User: The target is a YCII-related domain-containing protein from Actinomycetes: MRFLLMHRLDESASEAWNPSPEFVARMGGLVEDWINRGILITAEGVHPSAKGARVRKEHGAAVSATDGPFTEAKEVIGGFVLINAADRAEAVAHAAQYADLFDAVEVEVRQVVEFEDLPA

The starting nanobody is: EVQLVESGGGLVKPGGSLRLSCAASGFTFILYNMAWFRQAPGKEREFVSAINIVGKTYYVDSVKGRFTISRDNAKNSLYLQMNSLRAEDTAVYYCAARRAFFPQPDDSGYWGQGTLVTVSS

Modelled complex:
Amino acid sequence: MRFLLMHRLDESASEAWNPSPEFVARMGGLVEDWINRGILITAEGVHPSAKGARVRKEHGAAVSATDGPFTEAKEVIGGFVLINAADRAEAVAHAAQYADLFDAVEVEVRQVVEFEDLPA
Amino acid sequence: EVQLVESGGGLVKPGGSLRLSCAASGFTFILYNMAWFRQAPGKEREFVSAINIVGKTYYVDSVKGRFTISRDNAKNSLYLQMNSLRAEDTAVYYCAARRAFFPQPDDSGYWGQGTLVTVSS
């Protein structure tokens, strides 16, 4: 099974897009382990919200767009990881190992739809 | 201190081969997507090839089937095997690195100083 791990963080925190050398080294070790074990499928970080936008379609309204930064958001998307796991419990265990590298983070764990999950 | 040091450039005849290397230091190499760019005289720098942290490769159409990118995480090194070289491949070739997980504000990544490849009769 494949799982999306999407992490969100407070971009006003001084280390949010300026991680410590210790954090970077621990992340490097985790990534190396996940590559060697076939856990990691792909991963990307994203720029701070100042380079982003929100596009919204509300019921009965025209599509709207709002440029970043998202200064009123408590947390914003910082990046994502796509992983292999046997089930949700294993995916959550991997996500916990990943989240533990951060001082503060929320990691949303979502199962990706597979061909076997599609209706006939 | 971050360093990207290219080597392996030189003069080669059309149809020949070269292998470029990029030795990286001063950063956690396995966290970085790696790329080759090139700049011909009087032209803008252009994308050639990339390899991400899981080994997936990307090529500009003009080099597909002729160039092969690879990385060696144990040696902190990036390579470009260039076969069937053409006069239009003449350029300074640059190694580039961009962090995959946490890009920094205003940090477009790291660049080497380049190695010259000349394809001439």

How does it sit?

Model: All structures and binding changes here are predicted, not measured. Numbering is sequential along each chain, without an antibody scheme.

In CDR1, Ile30 and Leu31 lie against the target helix spanning Met27 to Ile35. CDR2's Val54 meets target Leu40 and Ile41. In CDR3, Ala100 and Phe101 form backbone hydrogen bonds with target Gly45, while the Phe101 ring covers a hydrophobic patch including target Met27, Ala43 and Tyr98.

User: What about mutating the binder's asparagine 52 to leucine and arginine 99 to lysine?

Model: The originals graze target Thr42 and Pro19, respectively. Predicted binding is essentially unchanged, so the starting design remains the parent. Leu52 brushes target Glu44 and Lys99 has no steady partner; probably neither position contributes much here.

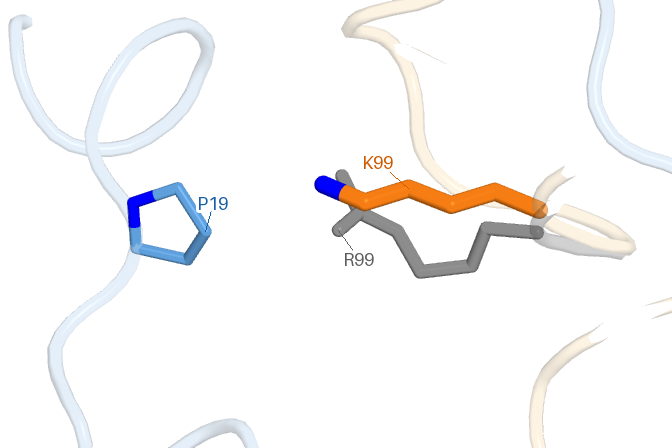
Arginine 99 to lysine near target Pro19, with the old side chain gray, the new orange and the target blue. Only one of the repeated predictions is pictured each time, with dashes for its possible hydrogen bonds; the text follows the consensus of the predictions, so the two can differ.

User: Leucine 31 to phenylalanine and proline 105 to glycine?

Model: Leu31 rests on target Met27, Gly28 and Val31, and Pro105 on target Trp17. Predicted affinity is far lower, with no reliable pose. The ring may crowd the helix, or glycine may loosen CDR3.

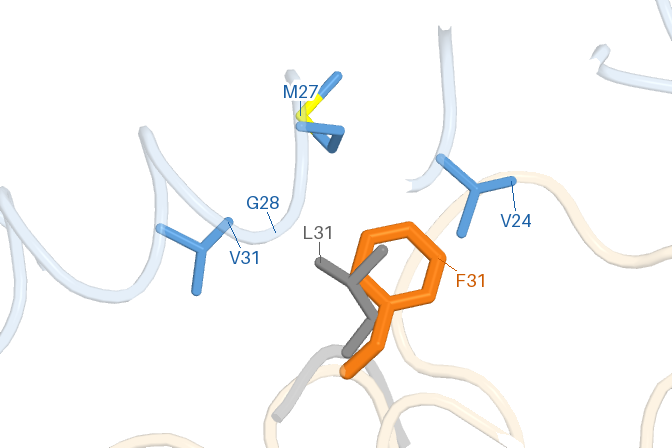
Leucine 31 to phenylalanine beside target Met27, Gly28 and Val31.

User: Tyrosine 58 to aspartate, arginine 98 to lysine and glycine 109 to alanine?

Model: None has a steady target contact, and predicted binding stays about level, leaving the parent in place. Lys98 skims target His47 and binder Phe102 gains target Met27, apparently adding little.

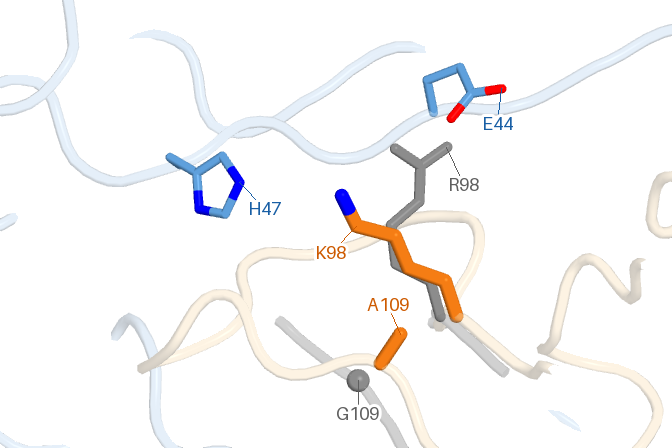
Arginine 98 to lysine and glycine 109 to alanine, with target Glu44 and His47.

User: Valine 54 to glycine and proline 103 to phenylalanine?

Model: Val54 contacts target Leu40 and Ile41; Pro103 contacts target Val46 and His47. Predicted binding is improved, and this variant becomes the parent.

Phe103 spans target Trp17, His47 and Pro48. Gly54 scarcely reaches the target, but Asn33 and Asn52 now hydrogen-bond to target Glu44 and Thr42, and Ile53 meets target Leu40, though Ala100 loses its backbone bond. The ring may cover more surface while glycine lets CDR2 settle closer; their contributions cannot be separated.

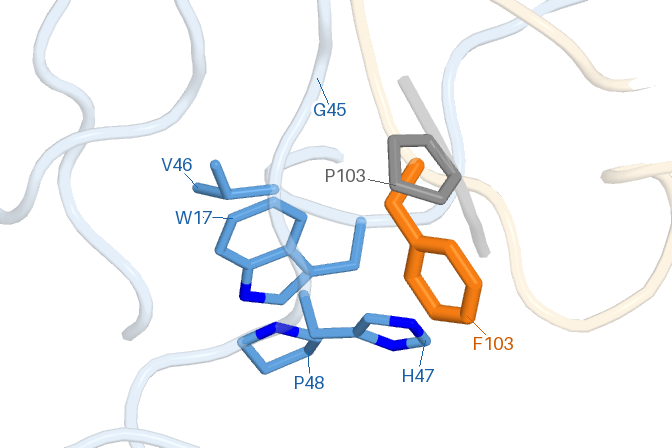
Proline 103 to phenylalanine among target Trp17, His47 and Pro48.

User: Isoleucine 53 to valine, phenylalanine 101 to valine and proline 105 to glutamate?

Model: Ile53 touches target Leu40, Phe101 the hydrophobic patch, and Pro105 target Trp17. Predicted affinity is higher, so all three mutations carry forward.

Val53 keeps its partner. Val101 covers less, retaining target Met27 and Ala43, and makes a backbone hydrogen bond to the latter. Glu105 makes another with target Trp17, although Gln104 loses its bond to target Asn18. Backbone pairing may outweigh the lost bulk.

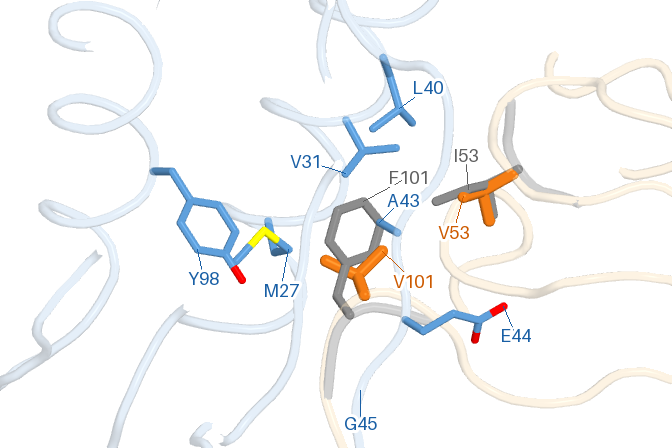
Phenylalanine 101 to valine and isoleucine 53 to valine, with target Met27, Leu40 and Ala43.

User: Glycine 54 to aspartate, arginine 98 to lysine and phenylalanine 102 to valine?

Model: Gly54 skims target Leu40 and Ile41, Arg98 now forms a salt bridge with target Glu44, and Phe102 nestles among target Pro19, Phe23, Val24 and Met27. Predicted binding is greatly reduced, leaving the pose uncertain. Lost aromatic packing, a weakened bridge or charge beside hydrophobic residues could each contribute.

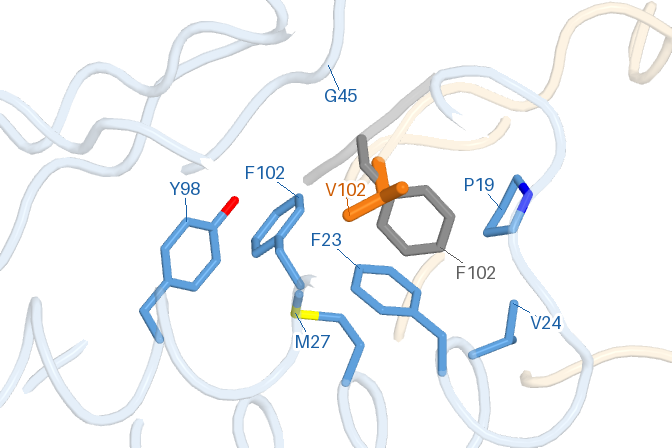
Phenylalanine 102 to valine near target Pro19, Phe23, Val24 and Met27.

User: Glutamate 105 to serine alone?

Model: Glu105 pairs its backbone with that of target Trp17. The variant has much lower predicted affinity. Ser105 only brushes target Trp17, Val46 and His47, and neighboring CDR3 contacts rearrange. Glutamate may support the loop's shape, though a backbone contact doesn't explain why this side chain matters.

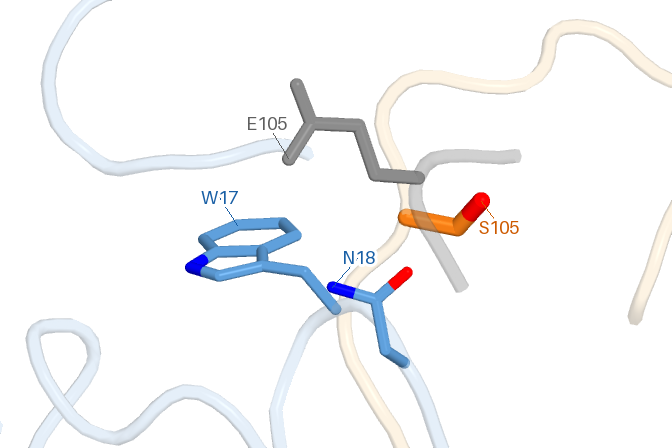
Glutamate 105 to serine beside target Trp17 and Asn18.

User: Arginine 99 to valine, alanine 100 to methionine and valine 101 to tyrosine?

Model: Arg99 grazes target Val24 and Glu44, Ala100 skims the target strand around Glu44, and Val101 holds target Met27 and Ala43. Predicted binding is sharply reduced, and no dependable pose emerges. Added bulk may disrupt strand pairing, although position 101 accommodates phenylalanine in earlier parents.

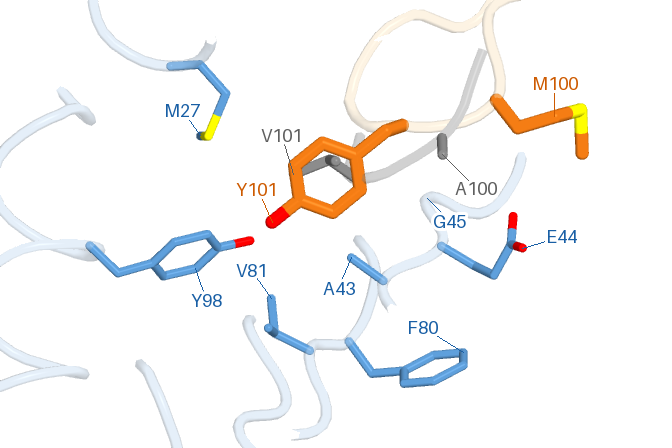
Valine 101 to tyrosine and alanine 100 to methionine, with target Met27, Ala43 and Tyr98.

User: Asparagine 52 to serine and glycine 54 to valine?

Model: Asn52 hydrogen-bonds to target Thr42, with Gly54 near target Leu40 and Ile41. Predicted affinity is lower. Val54 regains its original packing, but Ser52 lacks the hydrogen bond, Val53 leaves target Leu40, and Ile30 loses target Val31. This suggests asparagine and glycine together seat CDR2 better.

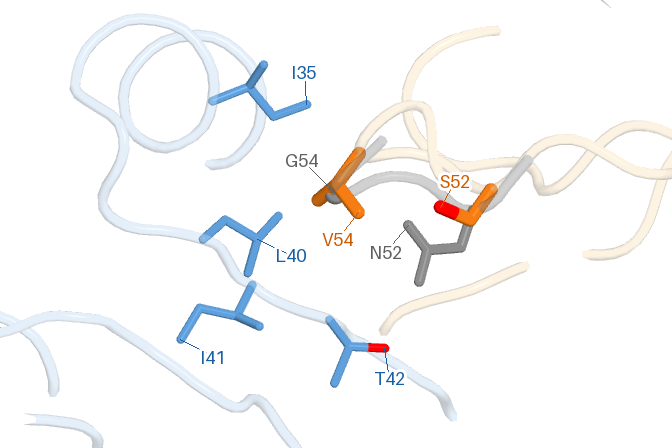
Glycine 54 to valine and asparagine 52 to serine, with target Leu40, Ile41 and Thr42.

User: Asparagine 52 to histidine, alanine 100 to arginine and glutamate 105 to leucine?

Model: Asn52 and Glu105 bond to target Thr42 and Trp17, while Ala100 borders the target strand. Predicted binding is heavily reduced. The pose shifts, the new residues make only glancing contacts, and Arg98's salt bridge disappears. Losing several polar anchors probably unseats the binder.

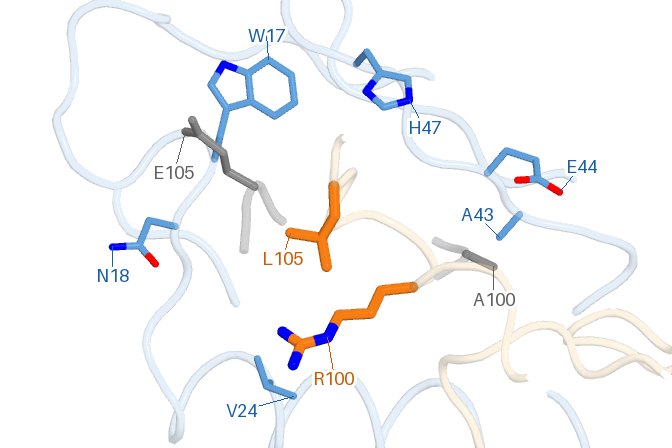
Glutamate 105 to leucine and alanine 100 to arginine, with target Trp17, Val24 and His47.

User: Serine 108 to isoleucine?

Model: Ser108 has no steady target partner. Predicted binding is improved, making this variant the parent. Ile108 lightly touches target His47, too little to explain the gain; it might help stabilize CDR3.

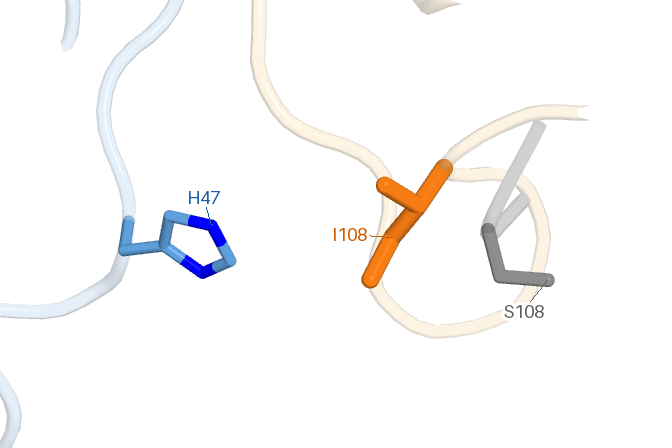
Serine 108 to isoleucine near target His47.

User: Alanine 100 to glutamine and glutamate 105 to tyrosine?

Model: Ala100 skims target Ala43 through Gly45, and Glu105 bonds to target Trp17. Predicted affinity is far lower, without a trustworthy pose. Glutamine may crowd the strand, but losing glutamate could suffice, as the serine variant suggests.

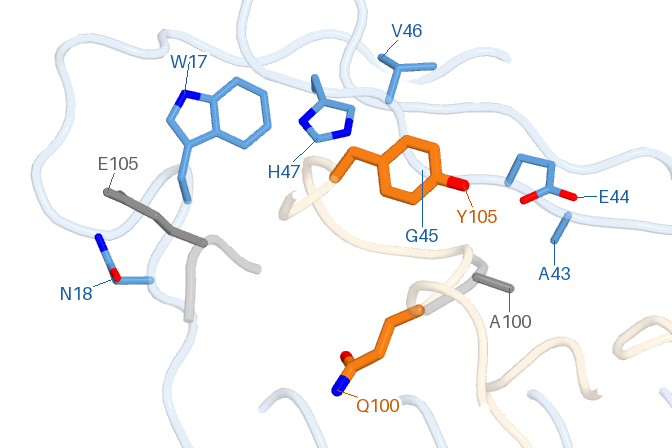
Glutamate 105 to tyrosine and alanine 100 to glutamine, overlaid on the parent's pose near target Trp17 and Glu44.

User: Isoleucine 30 to phenylalanine and valine 53 to phenylalanine?

Model: Ile30 lies against target Gly28, Val31, Glu32 and Ile35, and Val53 against target Leu40. The pair leaves predicted binding greatly reduced. Placement is uncertain, but either ring may be too large for its site.

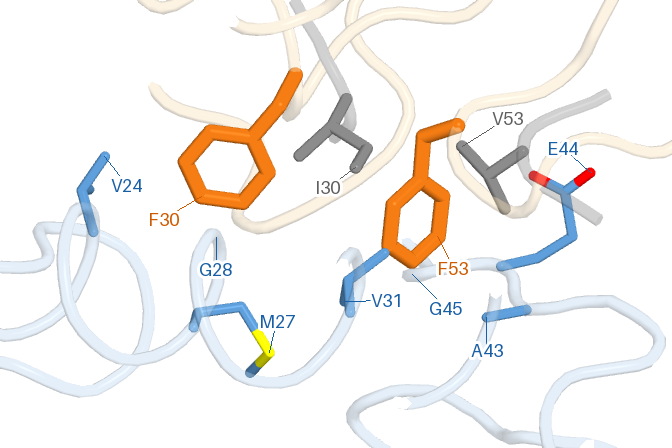
Isoleucine 30 and valine 53 to phenylalanine, with target Gly28, Val31 and Ala43.

User: Threonine 28 to isoleucine, isoleucine 30 to lysine and leucine 31 to tyrosine?

Model: Thr28 brushes target Val24 and Gly28, while Ile30 and Leu31 cover the target helix. Predicted affinity is much lower, and the pose is unresolved. Charge and bulk plausibly spoil the close aliphatic fit.

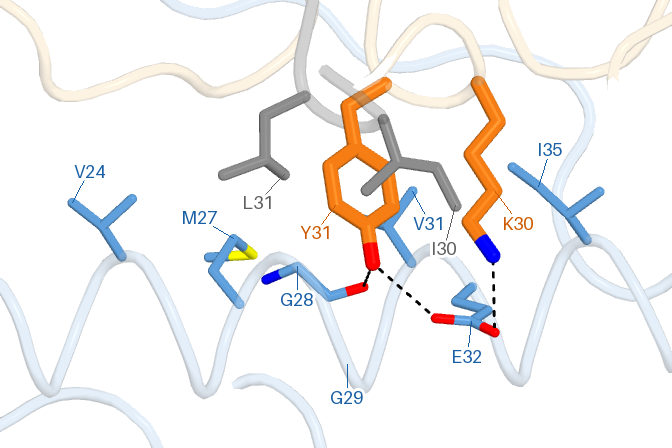
Leucine 31 to tyrosine and isoleucine 30 to lysine, along target Met27, Gly28, Val31 and Ile35.

User: Glycine 54 to aspartate and isoleucine 108 to tyrosine?

Model: Gly54 grazes target Leu40 and Ile41, and Ile108 target His47. Predicted binding is strongly reduced, with no convincing placement. Both Asp54 variants fare poorly, hinting at a cost of burying charge, though neither isolates it.

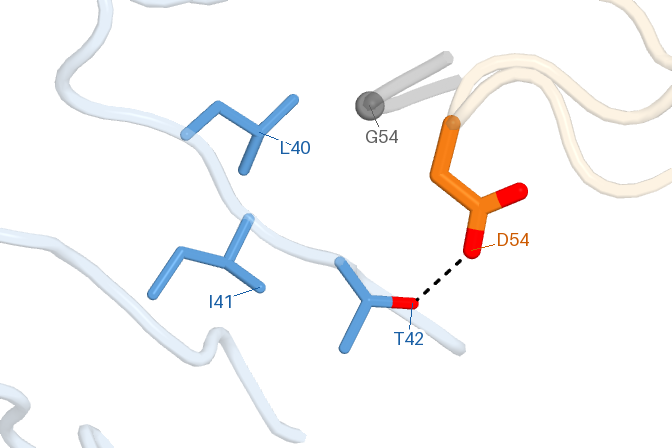
Glycine 54 to aspartate beside target Leu40, Ile41 and Thr42.

User: Which design comes out best, and what does this target want?

Model: The best is the parent carrying Ile108: EVQLVESGGGLVKPGGSLRLSCAASGFTFILYNMAWFRQAPGKEREFVSAINVGGKTYYVDSVKGRFTISRDNAKNSLYLQMNSLRAEDTAVYYCAARRAVFFQEDDIGYWGQGTLVTVSS

It also retains Val53, Gly54, Val101, Phe103 and Glu105. Its predicted affinity is far higher than the starting design's, with moderate confidence in the interface.

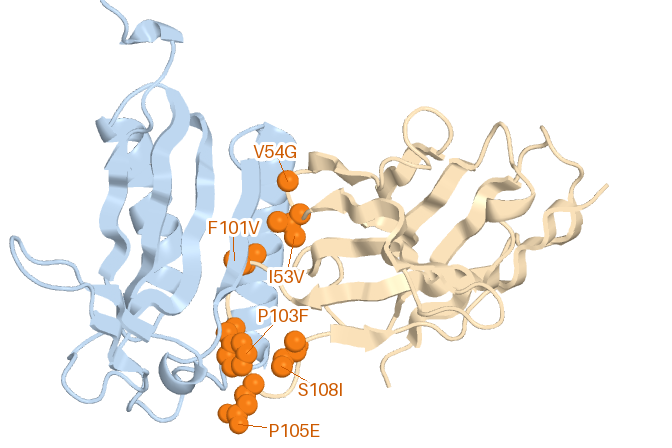
The final complex, with the target pale blue, the binder pale orange and side chains differing from the start as orange spheres.

The predictions favor aliphatic side chains at binder positions 30 and 31 against the target helix, compact hydrophobic ones at 53 and 101, and aromatic rings at 102 and 103, facing target Phe23 and Trp17 respectively. Polar anchors complete the fit: Asn33 and Arg98 to target Glu44, Asn52 to target Thr42, and Glu105's backbone to target Trp17. Only glutamate over serine at 105 and isoleucine over serine at 108 are shown by single mutations.

With less certainty, the predictions favor keeping positions 54 and 100 small, and avoiding rings at 30, 31 and 53 or charge at 30 and 54.